Effects of mutations on a minibinder for a DinB-like domain-containing protein

Target, a DinB-like domain-containing protein: MDMQINNTIGQEFLKISIERFHKLKDLAERAISQVKDDKKLYWLPDGESNSIAIIARHIAGNQRSRWTDFLTADGEKSNRNRPLEFEREFKPSRNELLNIWNIGWQTMFNTLNSLTPKDLLKEVRIRKEPHSVLEAILRQLTHYSEHVGQIMFLAKHIEWENWEHLSMPRDKVSFDYKGETHF

Starting design, a 69-residue minibinder: MSDDDDSDGEEEIREALAEIQELVVEFFYEYAEPNPSPDPEAQLEEFRERAREFASELRDYIREEFDDS

The predicted pose of the binder on its target:
């Protein structure tokens, strides 16, 4: 006989958000793993576009800034060097890149795992703009999803001939199974 | 009514978060395909607005939960 634990809506939001962030991290890593030539991780598509490595460094830098002292300090830390995140002469080894990447994600997960449902109602600031904790979590889910999509596109472009698709084909995905999209 | 509210709430959260994440990822991952939106920047802001609206609704829900207890 299994014991059921009744979770509050806040507990479910935290649990599911953490699951979605894990899925997002996994998608990016699976894309990066398909890039066989480590030097292509820092390949620049043109004079304006970022490499995979730059985008991954930006995600990690953002994560360290937002999620360190999350409830007590502004999400844009004064010691963050955001311009450095986008410098085009970034040519890491795969191991160096994954180390930077993992530190950023671990910083975020440590914070998310420490939150309670009551914390979701608190206010934090990002560049002095107020956000509920709920709003801040969804802001960052959206933001990292943008960049992971970019990483997946770049990896597919680089490895087009041998690419193994990472999400269901569009013709197999349904967003309107019983009605309109939620939200 | 509170009979299955926990189960319904979990599904609502799961569907909303999956939808937000998957729409945004697919927008960038499959961008090379024809996009019915002629303004990609406006489309991205629409996704962000949907996430903010969901956060606001969920915050109200959670606040009421605490006030009722």
């Amino acid at each position: 006989m299994d014991m059921q634990i009744n979770n509050t809506i806040g507990q479910e939001f935290l649990k599911i958000s953490i699951e979605r962030f894990h899925k997002l991290k996994d998608l990016a890593e699976r894309a990066i793993s398909q890039v066989k030539d480590d030097k292509k991780l820092y390949w620049l598509p043109d004079g304006e576009s970022n490499s995979i490595a730059i985008i991954a460094r930006h995600i990690a830098g953002n994560q360290r800034s937002r999620w360190t002292d999350f409830l007590t300090a502004d999400g844009e830390k004064s010691n963050r060097n955001r311009p450095l995140e986008f410098e085009r002469e970034f040519k890491p080894s795969r191991n160096e890149l994954l180390n930077i990447w993992n530190i950023g994600w671990q910083t975020m997960f440590n914070t998310l795992n420490s939150l309670t449902p009551k914390d979701l109602l608190k206010e934090v600031r990002i560049r002095k703009e107020p956000h509920s904790v709920l709003e801040a979590i969804l802001r960052q889910l959206t933001h990292y999803s943008e960049h992971v999509g970019q990483i997946m596109f770049l990896a597919k472009h680089i490895e087009w001939e041998n690419w193994e698709h990472l999400s269901m084909p569009r013709d197999k995905v349904s967003f309107d199974y019983k009605g309109e999209t939620h939200f | 009514m509170s009979d299955d509210d926990d189960s319904d709430g979990e599904e609502e959260i799961r569907e909303a978060l999956a939808e937000i994440q998957e729409l945004v990822v697919e927008f960038f991952y499959e961008y090379a395909e024809p996009n019915p939106s002629p303004d990609p920047e406006a489309q991205l802001e629409e996704f962000r607005e949907r996430a903010r609206e969901f956060a606001s609704e969920l915050r109200d829900y959670i606040r009421e939960e605490f006030d009722d207890s």

The site is mostly helical, combining hydrophobic target residues such as Ile9, Phe13, Leu134 and Met152 with charged ones such as Arg20, Glu146 and Lys156, and with neighbouring loops. The binder meets it with two helices. All structures and binding effects here are computed and have yet to be checked by experiment.

Trial 1 puts arginine in place of the binder's Glu45, leucine in place of Ala55 and valine in place of Ile62. The variant behaves in prediction as a severely compromised binder, with no reliable pose. Originally, Ala55 lies against the target's Leu134 and Glu135, Ile62 covers its Ile9, Gly10 and Leu121, and Glu45 makes no lasting contact. Crowding at 55 or lost packing at 62 could be responsible, and the starting design is kept.

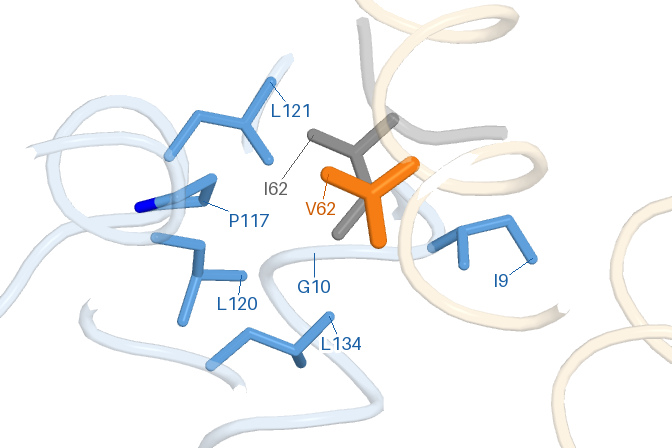
Valine in place of Ile62 near the target's Ile9, Gly10 and Leu121, with the old side chain gray, the new one orange and target residues blue. The close-ups each come from a single predicted structure, whose polar contacts are dashed; only those that persist from model to model count as bonds in the text.

Trial 2 carries lysine in place of the binder's Glu12 and tyrosine in place of Ala55. The variant is probably a far weaker binder than the best design so far. Position 12 hardly engages the target in either form. Tyr55 adds a hydrogen bond to the target's Ser132 and packing on Leu138, but the binder's distant Tyr29 loses contacts with target residues Lys156, Trp163 and Leu166. The large ring may disturb how the whole binder sits.

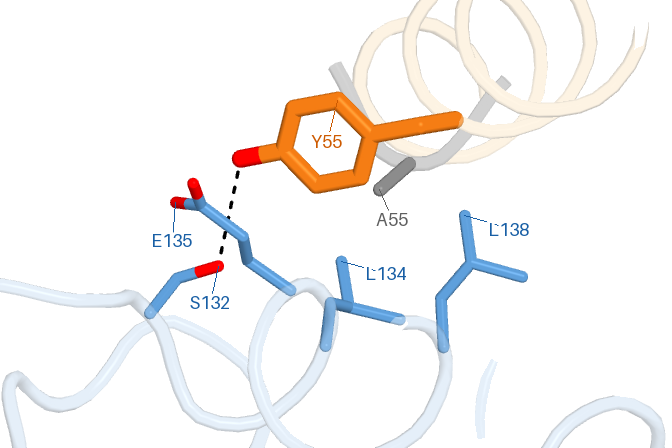
Tyrosine in place of Ala55 beside the target's Ser132, Leu134, Glu135 and Leu138.

Trial 3 has leucine in place of the binder's Phe28 and lysine in place of Tyr29. The variant is predicted to grip the target far worse, and its placement is uncertain. Phe28 had rested on the target's Glu146, Gly149 and Gln150. Tyr29 had packed among target residues Met152, Lys156, Trp163 and His165 while hydrogen bonding there and to the Leu166 backbone. Losing both rings plausibly removes an anchor, though their shares cannot be separated.

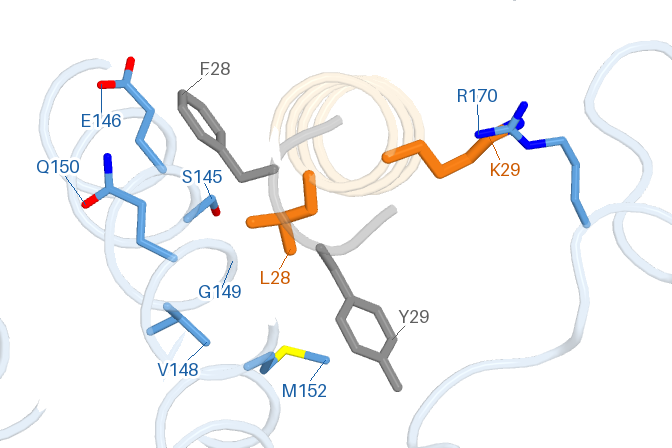
Leucine in place of Phe28 and lysine in place of Tyr29, laid onto the earlier pose near the target's Glu146, Gly149, Gln150 and Met152.

Trial 4 tests isoleucine in place of the binder's Arg59 and valine in place of Ile62. The computed effect on binding is unfavorable. Ile59 packs on the target's Ser132, Leu134 and Glu135, where arginine made little contact. However, Val62 keeps only the target's Leu121, giving up Ile9 and Gly10, and the binder's Leu58 also loses Ile9. Valine, one carbon smaller, may underfill this hydrophobic patch.

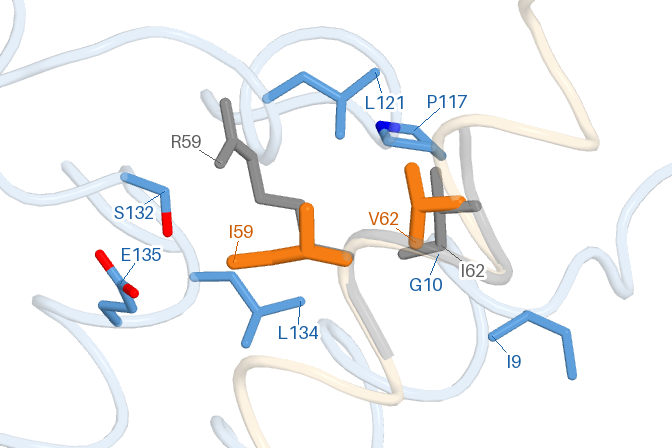
Isoleucine in place of Arg59 and valine in place of Ile62, with the target's Ile9, Leu121, Leu134 and Glu135.

Trial 5 introduces glutamine in place of the binder's Ala18, asparagine in place of Glu26 and glutamate in place of Ser69. Predicted binding is improved, and this variant becomes the best design so far. Ala18 only grazed the target's Arg20, whereas the longer, polar Gln18 hydrogen bonds to it and to the backbone of Asp171. The binder's Arg14 and Glu15 gain salt bridges with target residues Asp171 and Arg170, respectively, while its Glu22 loses one with Arg20. Asn26 gives up a hydrogen bond to the target's Ser167, and position 69 stays free. Gln18 is the likeliest contributor, although it is not tested alone.

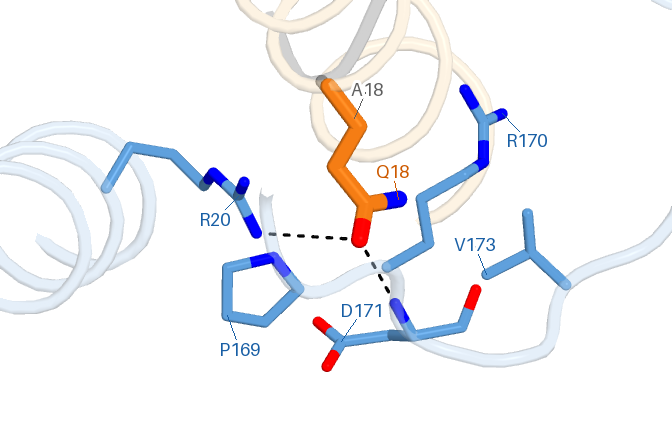
Glutamine in place of Ala18 among the target's Arg20, Arg170 and Asp171.

Trial 6 swaps in lysine in place of the binder's Glu30 and glycine in place of Ala32. This is expected to leave a stronger binder, and both mutations are carried forward. Lys30 loses glutamate's hydrogen bond to the target's His165, and Gly32 loses a faint contact with its Phe153, on which the binder's Tyr31 now packs. Glycine may let the end of the first helix adjust, but the contacts do not clearly explain the gain.

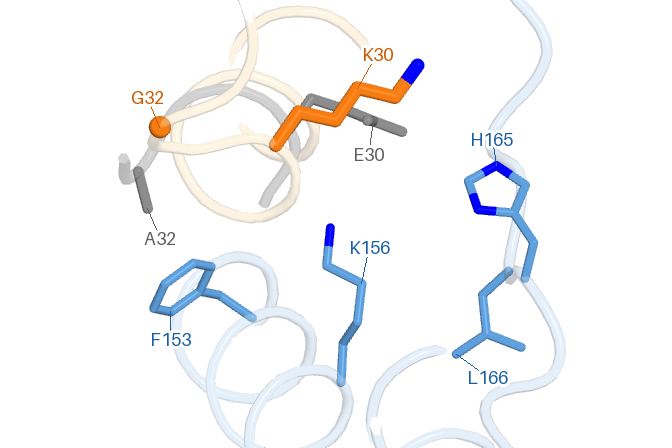
Lysine in place of Glu30 and glycine in place of Ala32 near the target's Phe153, Lys156 and His165.

Trial 7 puts histidine in place of the binder's Lys30 and tryptophan in place of Leu58. The modelled variant behaves as a badly compromised binder. Position 30 remains peripheral. Leu58 fitted against the target's Ile9, Phe13 and Leu134; Trp58 keeps only Phe13 of these and reaches Leu138. The pose shifts, and the binder's Gln21 and Tyr29 lose hydrogen bonds, suggesting that tryptophan is too bulky here.

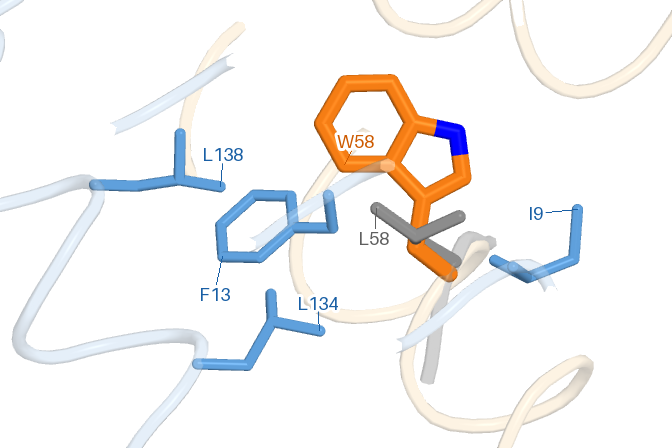
Tryptophan in place of Leu58 beside the target's Ile9, Phe13, Leu134 and Leu138.

Trial 8 carries glutamine in place of the binder's Tyr29 and asparagine in place of Ala51. The variant is probably much weaker than the best design so far, and no dependable pose emerges. Glutamine can hydrogen bond but lacks the ring that lay against the target's Met152 and Trp163, as did lysine in trial 3. Asparagine may also be awkward where Ala51 just brushed the target's Leu138 and Thr142.

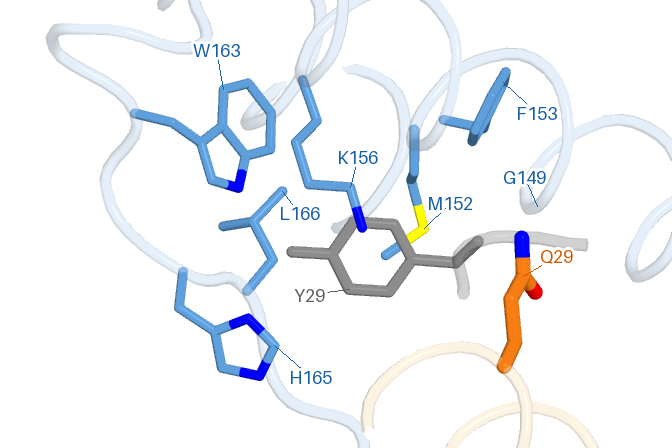
Glutamine in place of Tyr29, laid onto the earlier pose among the target's Met152, Lys156, Trp163 and His165.

Trial 9 has proline in place of the binder's Asp3, serine in place of Glu15 and glutamine in place of Glu19. The variant is predicted to grip the target about equally well and is not retained. Ser15 loses packing on the target's Lys172 and Phe175, while Gln19 gains packing and a backbone hydrogen bond at its Tyr177. These changes may offset each other. Position 3 stays clear of the target.

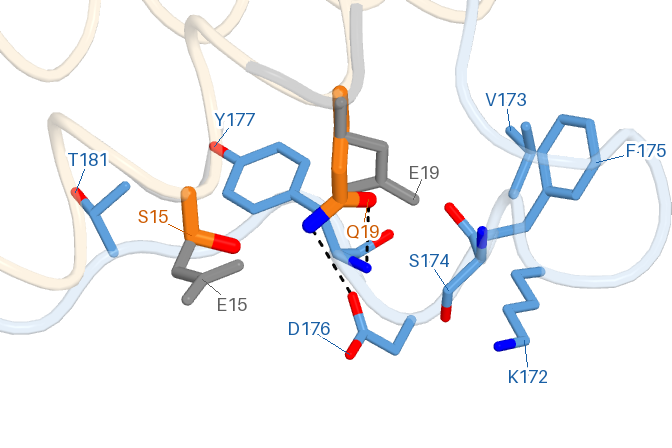
Serine in place of Glu15 and glutamine in place of Glu19, with the target's Lys172, Phe175 and Tyr177.

Trial 10 tests methionine in place of the binder's Val24 and tryptophan in place of Arg50. The computed effect is strongly unfavorable, leaving no trustworthy pose. Val24 sat against the target's Ser145 and Glu146, where a longer side chain may not fit. Arg50 only skimmed the target's Tyr177, but its replacement could also be responsible.

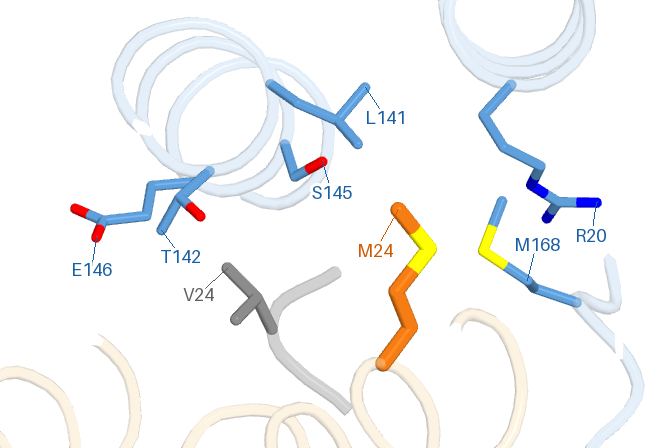
Methionine in place of Val24, laid onto the earlier pose near the target's Ser145 and Glu146.

Trial 11 introduces methionine in place of the binder's Asp3 and leucine in place of Ala51. Predicted binding is greatly impaired. Position 3 again makes no contact. Leu51 packs on the target's Leu138, which alanine scarcely reached, but the binder's Gln21, Tyr31 and Ala55 lose contacts with target residues Ser145, Phe153 and Glu135, respectively. Together with trial 8, this suggests little spare room at 51.

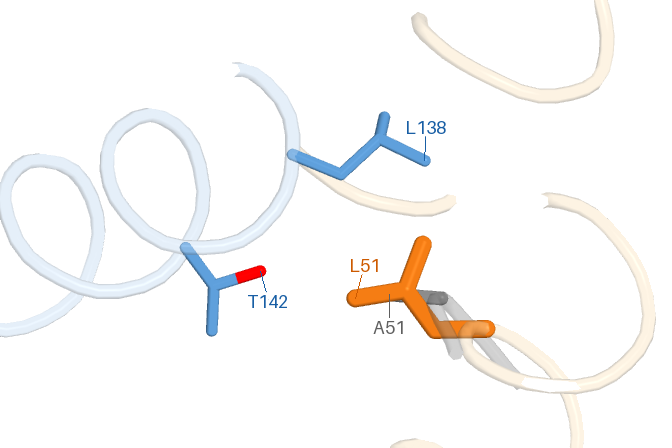
Leucine in place of Ala51 beside the target's Leu138 and Thr142.

Trial 12 swaps in glutamate in place of the binder's Asp6 and tyrosine in place of Ala55. This is expected to leave a far weaker binder. Position 6 stays out of contact, and Tyr55 again hydrogen bonds to the target's Ser132. The binder loses salt bridges from Glu33 to the target's Lys156 and from Arg59 to its Glu135. As in trial 2, the ring's local gains appear to cost contacts elsewhere.

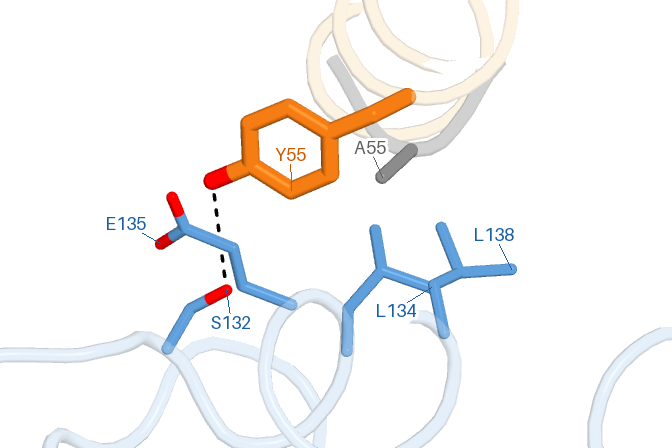
Tyrosine in place of Ala55 with the target's Ser132, Leu134, Glu135 and Leu138.

Trial 13 puts tyrosine in place of the binder's Phe28 and phenylalanine in place of Ala55. The variant behaves in prediction as a severely compromised binder whose position is unresolved. The added hydroxyl may not fit where Phe28 lay over the target's Gly149. Alternatively, crowding against the target's Glu135 and Leu138 could suffice, since every variant with a larger residue at 55 fares poorly.

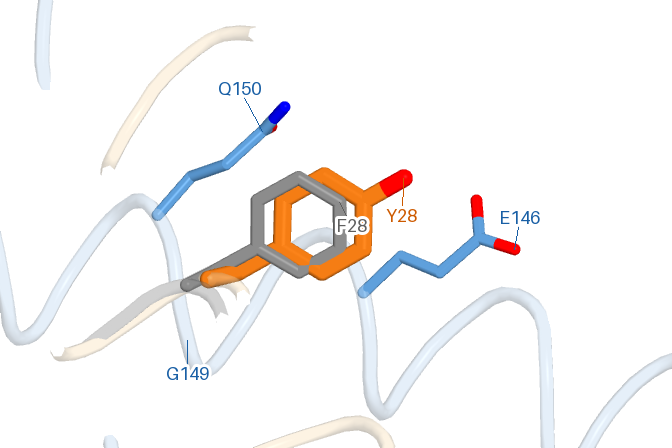
Tyrosine in place of Phe28 near the target's Glu146, Gly149 and Gln150.

Trial 14 carries glutamine in place of the binder's Asn26 and leucine in place of Arg50. The variant is probably a far weaker binder. Position 26 has no lasting contact before or after. Leu50 and the binder's Glu19 gain packing on the target's Tyr177, while Tyr31 loses the target's Phe153. These modest changes do not account for so large a drop.

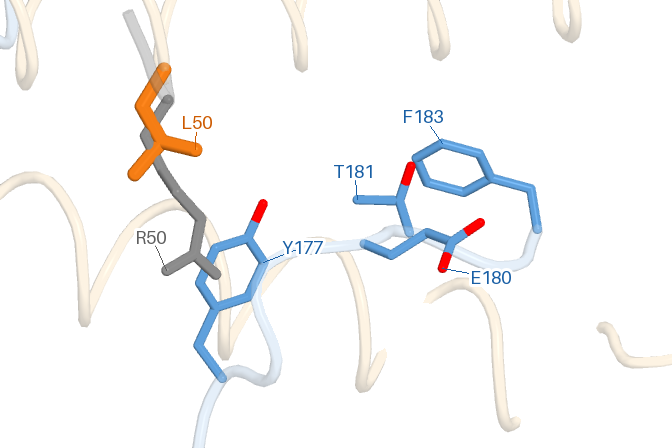
Leucine in place of Arg50 beside the target's Tyr177, Thr181 and Phe183.

Trial 15 has arginine in place of the binder's Ser7 and tyrosine in place of Pro34. The variant is predicted to grip the target better and is retained. Position 7 stays unengaged, but Tyr34 reaches from the binder's loop to hydrogen bond with the target's Asp46, where proline made no contact. The binder's Leu44 regains packing on the target's Glu146, while Tyr31 and Glu33 lose target partners Phe153 and Lys156. The new bond plausibly helps, though the mutations are not tested separately.

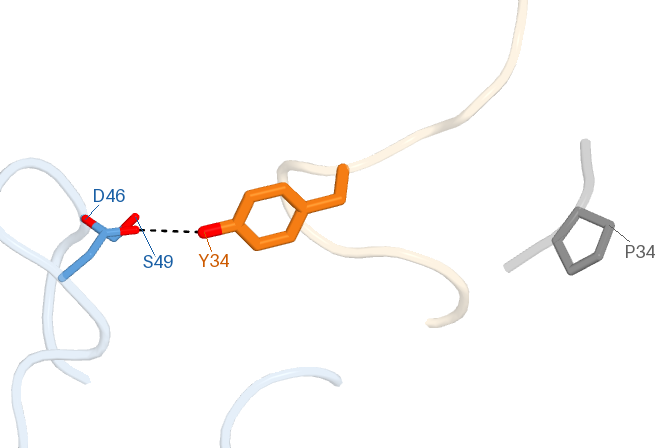
Tyrosine in place of Pro34, with the old binder laid onto the new pose near the target's Asp46 and Ser49.

The best design overall combines the mutations of trials 5, 6 and 15. It is predicted to bind far better than the starting design, with a confidently modelled interface.

Final design: MSDDDDRDGEEEIREALQEIQELVVNFFYKYGEYNPSPDPEAQLEEFRERAREFASELRDYIREEFDDE

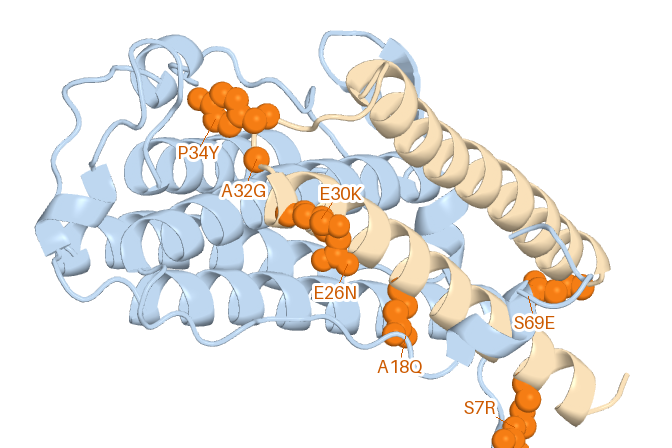
The final complex, with the target pale blue, the binder pale orange and side chains that differ from the start as orange spheres.

The predictions favor keeping the binder's central packing: Phe28 over the target's Gly149, an aromatic, hydrogen-bonding Tyr29 beside its Trp163 and His165, and compact Val24 against its Ser145. They also favor aliphatic Leu58 and Ile62 on the patch around the target's Ile9, and small alanines at binder positions 51 and 55. The binder's Ile13 and Leu17 on the target's Phe13 and Ile16, Gln21 at its Arg20, and Arg48 paired with its Glu146 persist but are untested.

Predicted gains accompany changes at the edges, notably glutamine at binder position 18 near the target's Arg20, tyrosine at 34 reaching its Asp46, and Lys30 paired with Gly32. Because mutations always come in groups, each assignment is an inference. The predictions argue against enlarging binder residues 24, 51, 55 or 58, shortening 62, replacing the rings at 28 and 29, or exchanging Arg50 for a hydrophobic residue, even where the new side chain adds contacts of its own.